Interviewer: How does a small helical binder hold on to a surface where greasy tryptophans lie among charged side chains and exposed backbone groups?

Designer: It has to cover the rings while giving the polar groups partners to replace the water they lose. That is the problem for this 66-residue minibinder, whose target is a uracil-DNA glycosylase-like domain-containing protein from Bacillota. Every structure and outcome here is computed, and none has been confirmed by experiment.

Interviewer: The target sequence is: MCEDSYISAKIKIVYILKEVNDIDGGNWDLREFIRNGARANTWNNITRWTLGIINIDKELCWDEIENITIEQRKKYLKSICVINLKKTPGDYVCNENELCRIAKEDKLYLKKQISLYDPDLIICCGTSDIYHSIFNEPVEWKRTNRGIWYYEYKKDKYLISYLHPEARVRDNLLFYGLIDAIKEIKGIEK

The binder starts as: MTDAERIRSLLRSLKKYGPDDPFIRSQLKAQFRRSGMSREEILKEAESFGDPKVVQAVKELLEELS

Here is the predicted structure of the unmutated complex.
């Protein structure tokens, strides 16, 4: 909902997604999605992930986050940034080559967005190959003991290659897989 | 960072994690598609890296893209 909520957030998170279906001519506004409650499946998972990351020092049981309310979606989604790598609105499944062309054409815009947001975590949701190929950052890919790929793109700031929130994986596995990876990356005891 | 430097960085990762690693191979393919380097320039970078298994992996990836 608000850039002020992002700026004041305890931890600044940017999610890098592929195309969001938007039939309004490519105008995509996270604030409007938040006001309207956002699509349940995708945004429930982004909300869970954000809630878990903000509360990374706590042991969260699945019962506590299994049911995400509209109020929780509104609360947590206003404090994050979502970047869509495709500008063109699409009712169609976008092939990988099309996304690569669009992201390449938007290179300077994406660099400006990331610089402005200055995130503590960049979570590439099935998008890390495209993201890495367009940004001029020092990169040595690392892998957690449980097989999650990441790198430190600035001191104490990380990019994580992860699954899309609509991946065909159970929602609890998606959640705990990401939280466990972040705990290892940041050196947090479980 | 130049296109060649990004490719070399990925080649180091490929050597470290294995020439068959599907994640690093996917990263390399994306880089090859977006690079301004020719196939010949990419092969030259792989050959100068000096690991035959890595060179073979690059050849396979370039074949997949042609």
């Amino acid at each position: 909902m608000c850039e002020d909520s992002y700026i004041s957030a305890k931890i600044k998170i940017v999610y890098i997604l592929k195309e969001v279906n938007d039939i309004d001519g490519g105008n995509w506004d996270l604030r409007e999605f938040i006001r309207n409650g956002a699509r349940a499946n995708t945004w429930n998972n982004i909300t869970r992930w954000t809630l878990g990351i903000i509360n990374i020092d706590k042991e969260l049981c699945w019962d506590e986050i299994e049911n995400i309310t509209i109020e929780q979606r509104k609360k947590y989604l206003k404090s994050i940034c979502v970047i869509n790598l495709k500008k063109t609105p699409g009712d169609y499944v976008c092939n990988e080559n099309e996304l690569c062309r669009i992201a390449k054409e938007d290179k300077l815009y994406l660099k400006k967005q990331i610089s402005l947001y200055d995130p503590d975590l960049i979570i590439c949701c099935g998008t890390s190959d495209i993201y890495h190929s367009i940004f001029n950052e020092p990169v040595e890919w690392k892998r957690t003991n449980r097989g999650i790929w990441y790198y430190e793109y600035k001191k104490d700031k990380y990019l994580i290659s992860y699954l899309h929130p609509e991946a065909r994986v159970r929602d609890n596995l998606l959640f705990y897989g990401l939280i466990d990876a972040i705990k290892e990356i940041k050196g947090i005891e479980k | 960072m130049t296109d060649a430097e990004r490719i070399r960085s990925l080649l180091r990762s490929l050597k470290k994690y294995g020439p068959d690693d599907p994640f690093i191979r996917s990263q390399l393919k994306a880089q090859f598609r977006r690079s301004g380097m020719s196939r010949e320039e990419i092969l030259k970078e792989a050959e100068s890296f000096g690991d035959p298994k890595v060179v073979q992996a690059v050849k396979e990836l370039l074949e997949e893209l042609s």

Each mutant is compared with the best design so far, the parent sequence. What does the binder substitution R34N do?

Designer: R34, in the binder's second helix, hydrogen-bonds to target S133 and rests against S133 and I134. The mutant scores about level with the parent sequence, so arginine stays. Asparagine keeps the S133 contacts but not I134, and binder M1 loses its backbone hydrogen bond to target N136. Neither loss seems to matter much.

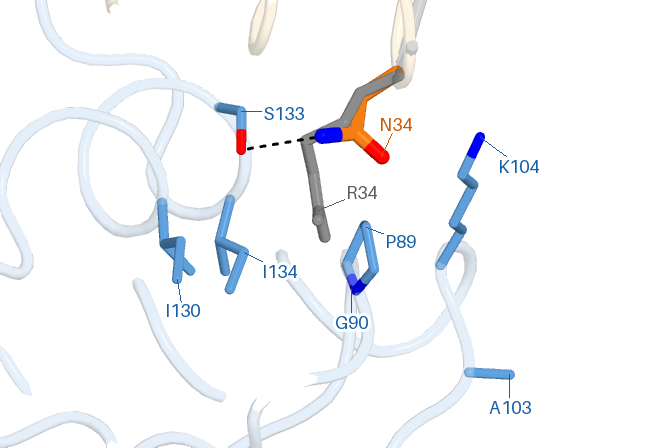
R34N near target S133 and I134, with the old side chain gray, the new one orange and target residues blue. These views use one predicted model apiece and draw its polar contacts as dashes; the description keeps to bonds found in a majority of the models.

Interviewer: What about A30Q, one turn back along that helix?

Designer: A30 sits against target D129. Glutamine is predicted to weaken binding and is not kept. The mutant has no reliable modelled pose, so crowding by the longer side chain is only a guess.

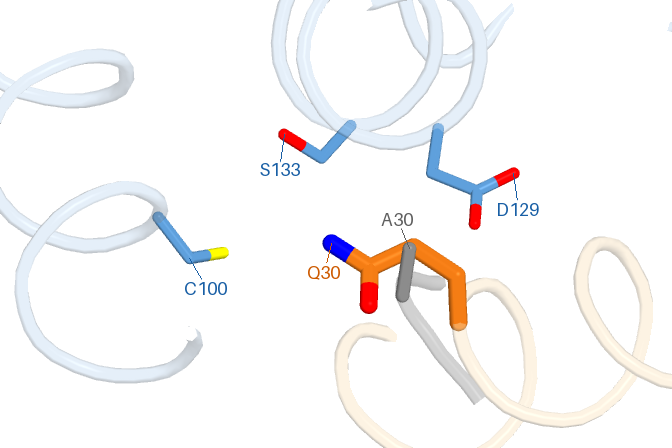
A30Q with target C100, D129 and S133.

Interviewer: And F23L?

Designer: F23, early in the second helix, nestles against target W141, W149 and S161. Leucine is expected to reduce affinity sharply, so phenylalanine remains. The binder can no longer be placed with confidence, but a broad, flat ring plausibly covers the tryptophans better than a smaller, branched side chain.

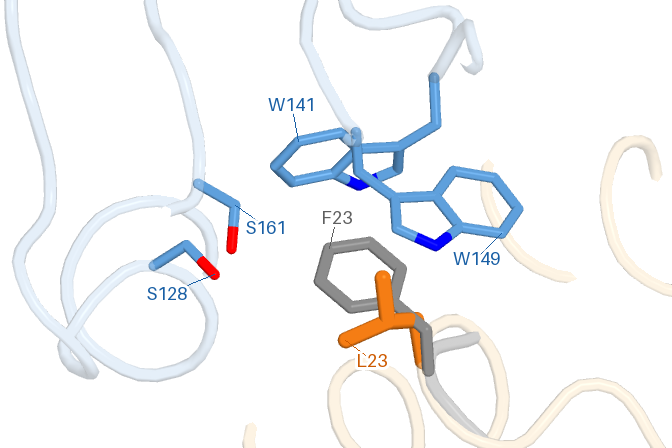
F23L laid onto the earlier design's pose, with target W141, W149 and S161.

Interviewer: In the first helix, what happens with S9P?

Designer: S9 hydrogen-bonds to the backbone of target V139. The mutant scores far above the starting design and becomes the parent sequence. Proline gives up that bond and lies against target E140. Binder R6 gains a hydrogen bond to the backbone of target N136 as binder M1 loses its own bond to that residue. Binder Y17 reaches target K142, and binder Q27 moves its hydrogen bond from target S128 to D129, though it stops packing there. Proline often disrupts helices, but here its rigid ring may settle the binder differently against the target loop.

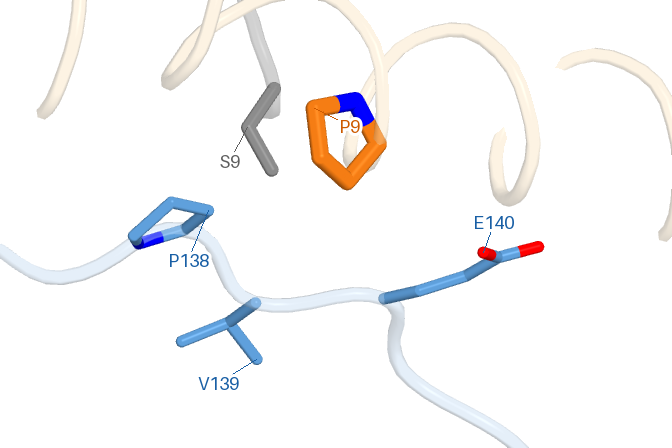
S9P beside target P138, V139 and E140.

Interviewer: How does D21E fare?

Designer: D21, in the loop between the first two helices, forms a salt bridge with target R143 and touches W149. Predicted binding is essentially unchanged, and aspartate stays. Glutamate makes the same contacts, so the extra length appears to be tolerated.

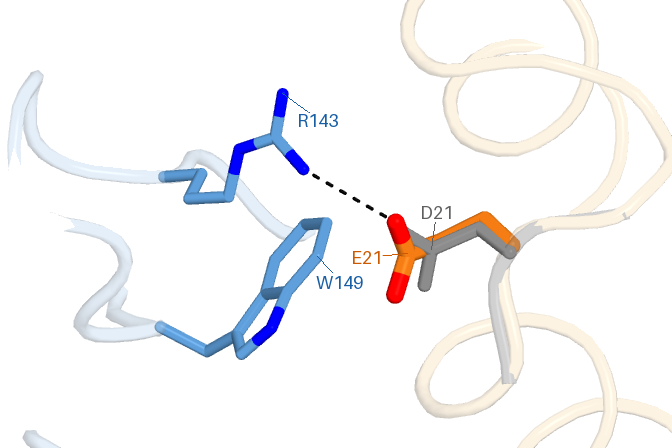
D21E with target R143 and W149, the old binder laid onto the new pose.

Interviewer: What does Q31L do?

Designer: Q31, in the second helix, hydrogen-bonds to target N136. Leucine is predicted to weaken binding greatly and is dropped. It only grazes N136, and its side chain cannot form hydrogen bonds, which suggests that this spot needs a polar partner.

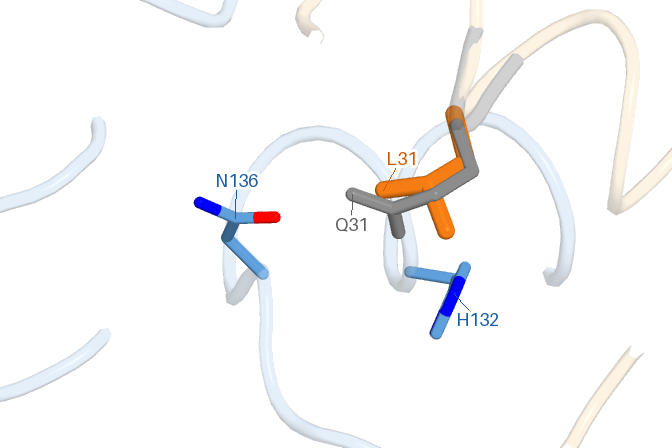
Q31L with target H132 and N136, the old binder laid onto the new pose.

Interviewer: Back at position 23, what about F23V?

Designer: The phenylalanine still meets target W141, W149 and S161. Valine scores far below it and is not adopted. No dependable pose emerges, but valine is even smaller than leucine and probably also leaves the aromatic patch poorly covered.

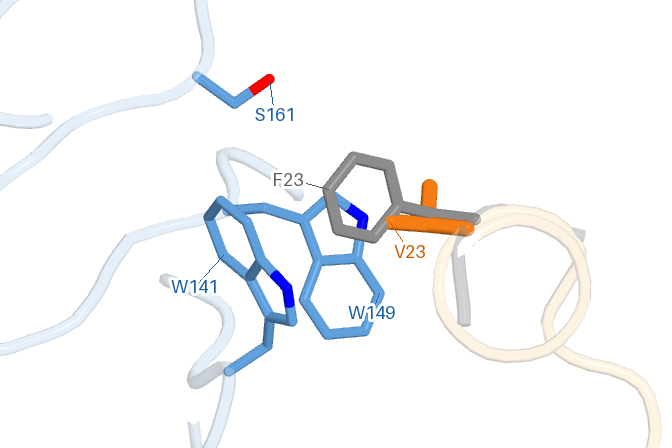
F23V laid onto the earlier design's pose, with target W141, W149 and S161.

Interviewer: And S13N?

Designer: From the first helix, S13 hydrogen-bonds to the backbone of target W141. The substitution is expected to enhance affinity and joins S9P in the parent sequence. Asparagine keeps that bond while also pressing against target E140 and W141. The added contact seems to outweigh two losses: binder Y17 leaves target K142, and binder Q27 loses a hydrogen bond to target W141.

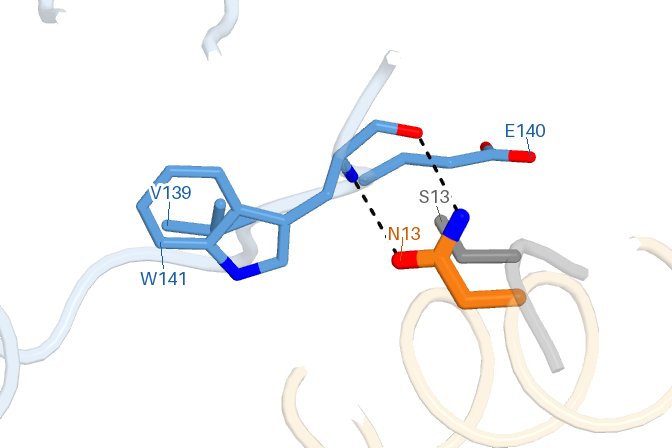
S13N beside target V139, E140 and W141.

Interviewer: Next door, what comes of R12E?

Designer: R12 lies along target E140 and forms a salt bridge with it. The mutant scores far below the parent sequence, so arginine is retained. Glutamate finds no stable contact with the target. Binder N13 also comes away from E140, and binder Y17 loses a hydrogen bond to the backbone of target R143. Turning attraction into repulsion probably loosens this stretch of helix.

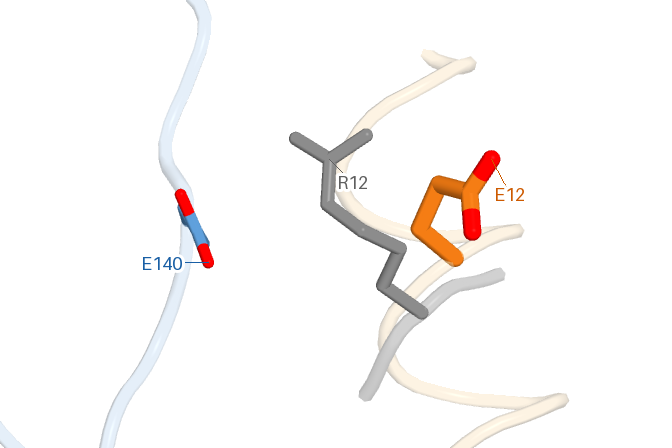
R12E with target E140.

Interviewer: What about D21T?

Designer: D21 still pairs with target R143 and touches W149. Threonine leaves expected affinity about the same and is not carried forward. It keeps the W149 contact without the salt bridge, so this charge pair apparently contributes little, perhaps because water competes for both partners.

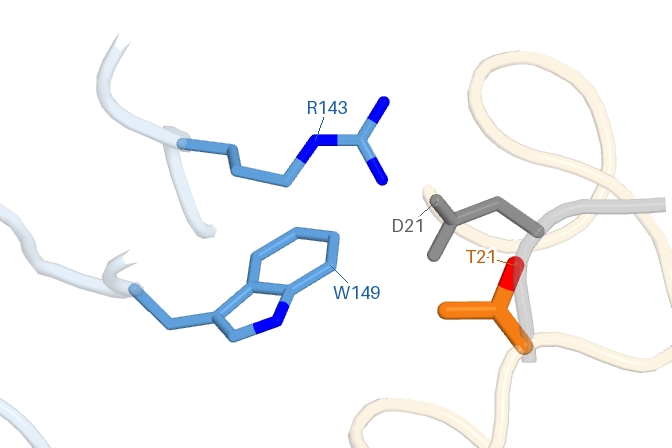
D21T beside target R143 and W149.

Interviewer: How does F23L behave now that P9 and N13 are present?

Designer: F23 again contacts target W141, W149 and S161. Leucine is predicted to weaken binding, less severely than before, and is not kept. This time there is a pose, in which leucine reaches both tryptophans but misses S161. Elsewhere, binder D21 trades its salt bridge with target R143 for a hydrogen bond to W149, and binder R34 replaces R6 in packing against target N136. Incomplete filling of the patch remains the likeliest reason.

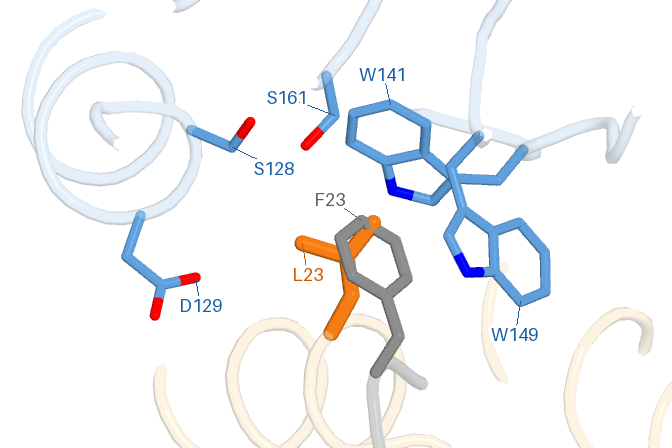
F23L with target S128, D129, W141, W149 and S161.

Interviewer: What happens when M1S and Q27K come together?

Designer: M1, at the binder's amino terminus, touches target P138, while Q27, in the second helix, leans on target W141. The pair is predicted to strengthen binding, and both enter the parent sequence. Serine still touches P138. Lysine keeps W141 and adds a hydrogen bond to target S128 and a salt bridge with D129. Its hydrocarbon stem suits a ring and its charged tip suits an acid, which could explain the gain, but neither substitution appears alone, so the credit cannot be divided.

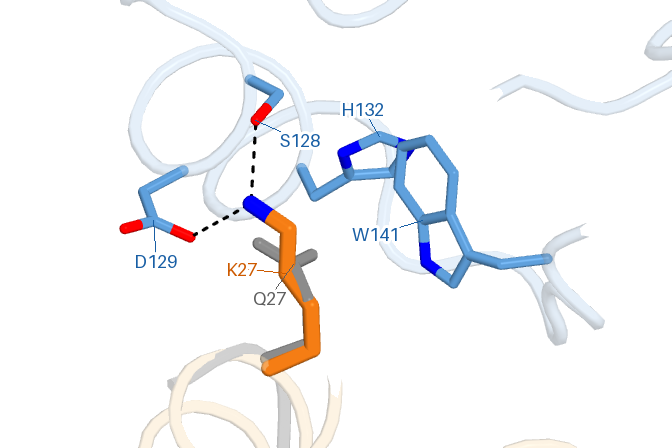
Q27K among target S128, D129, H132 and W141.

Interviewer: And R34Q?

Designer: R34 now rests on target S133 and hydrogen-bonds to N136. The mutant scores about the same as the parent sequence, which stays as it is. Glutamine keeps both contacts and adds hydrogen bonds to the side chain and backbone of S133. As with asparagine earlier, a different polar residue seems to serve equally well, and the extra bonds bring no evident benefit.

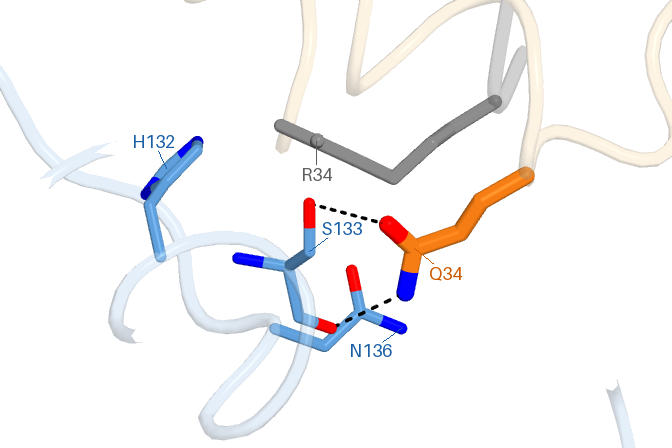
R34Q near target H132, S133 and N136.

Interviewer: What does N13V do?

Designer: N13 fits against target E140 and W141 and hydrogen-bonds to the W141 backbone. Valine is expected to reduce affinity greatly, so asparagine stays. The pose is too uncertain to read. Still, serine and asparagine can both offer a side-chain hydrogen bond and valine cannot, so it may leave that backbone without a partner.

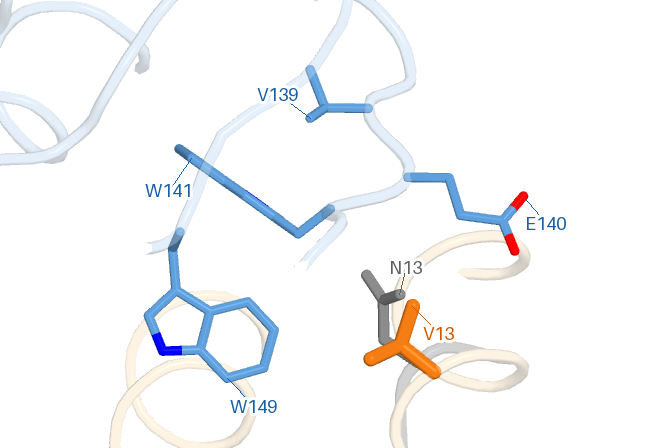
N13V laid onto the earlier design's pose, with target V139, E140, W141 and W149.

Interviewer: How about P9A?

Designer: P9 now sits against target V139 and E140. Alanine scores below proline and is set aside. It only brushes target P138, V139 and E140, and binder Q31 loses its hydrogen bond to target N136, though binder R34 gains contact with target H132. Alanine is normally the better helix former, so proline's advantage over both it and serine probably lies in how the ring fits this loop.

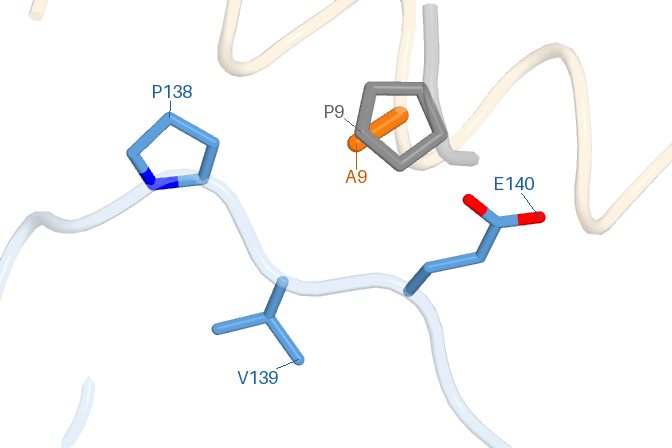
P9A beside target P138, V139 and E140.

Interviewer: And R6T?

Designer: R6, in the first helix, hydrogen-bonds to the backbone of target N136 and stretches across N136 and P138. Threonine is predicted to weaken binding and is not kept. It touches only target E137, and binder R12 no longer packs against target E140. Binder P9 and K27 gain some contact, but apparently too little to make up for arginine's reach.

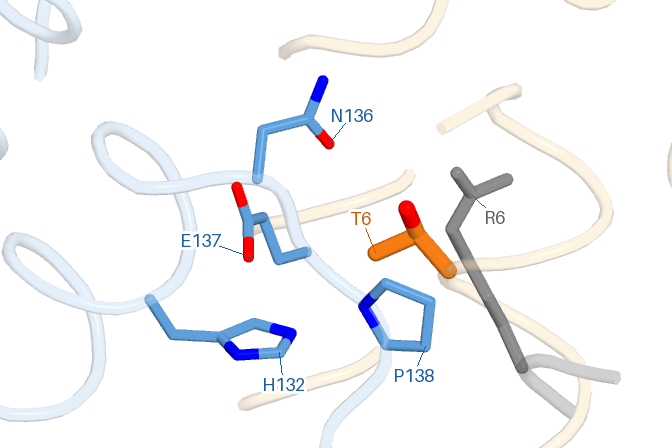
R6T with target H132, N136, E137 and P138.

Interviewer: Which design comes out best overall?

Designer: The one carrying M1S, S9P, S13N and Q27K. It scores far above the starting design, and its interface is predicted with confidence.

Its sequence is: STDAERIRPLLRNLKKYGPDDPFIRSKLKAQFRRSGMSREEILKEAESFGDPKVVQAVKELLEELS

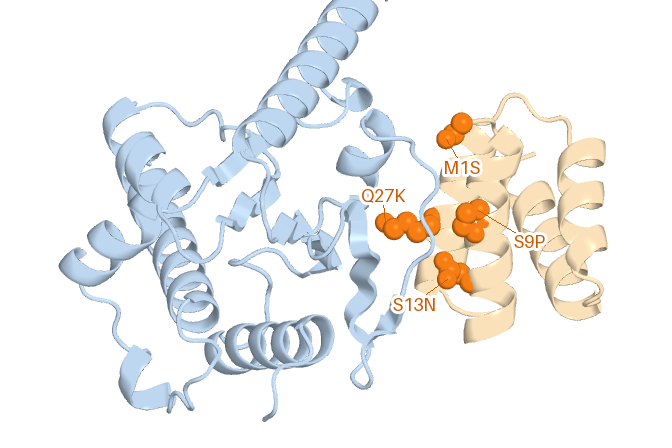
The whole final complex, with the target pale blue, the binder pale orange and side chains that differ from the start as orange spheres.

Interviewer: So what does this target want from a binder?

Designer: The predictions favor a large aromatic side chain at binder position 23, covering target W141 and W149 and reaching S161. Binder Y17 and I24 border that patch, though no substitution tests them.

Along the target loop from N136 to W141, they favor a first helix with a long arginine at 6, proline at 9, a positive charge at 12 facing target E140, and asparagine at 13 to combine packing with a bond to the target backbone. On the second helix, they favor small alanine at 30 and a hydrogen-bonding glutamine at 31. Lysine at 27, facing target D129, is supported only together with serine at 1. Binder positions 21 and 34 tolerate the polar alternatives tried.

The changes to avoid, by these predictions, are smaller aliphatic residues at 23, an acid at 12, a short side chain at 6, added bulk at 30, and nonpolar replacements for the hydrogen-bonding residues at 13 and 31.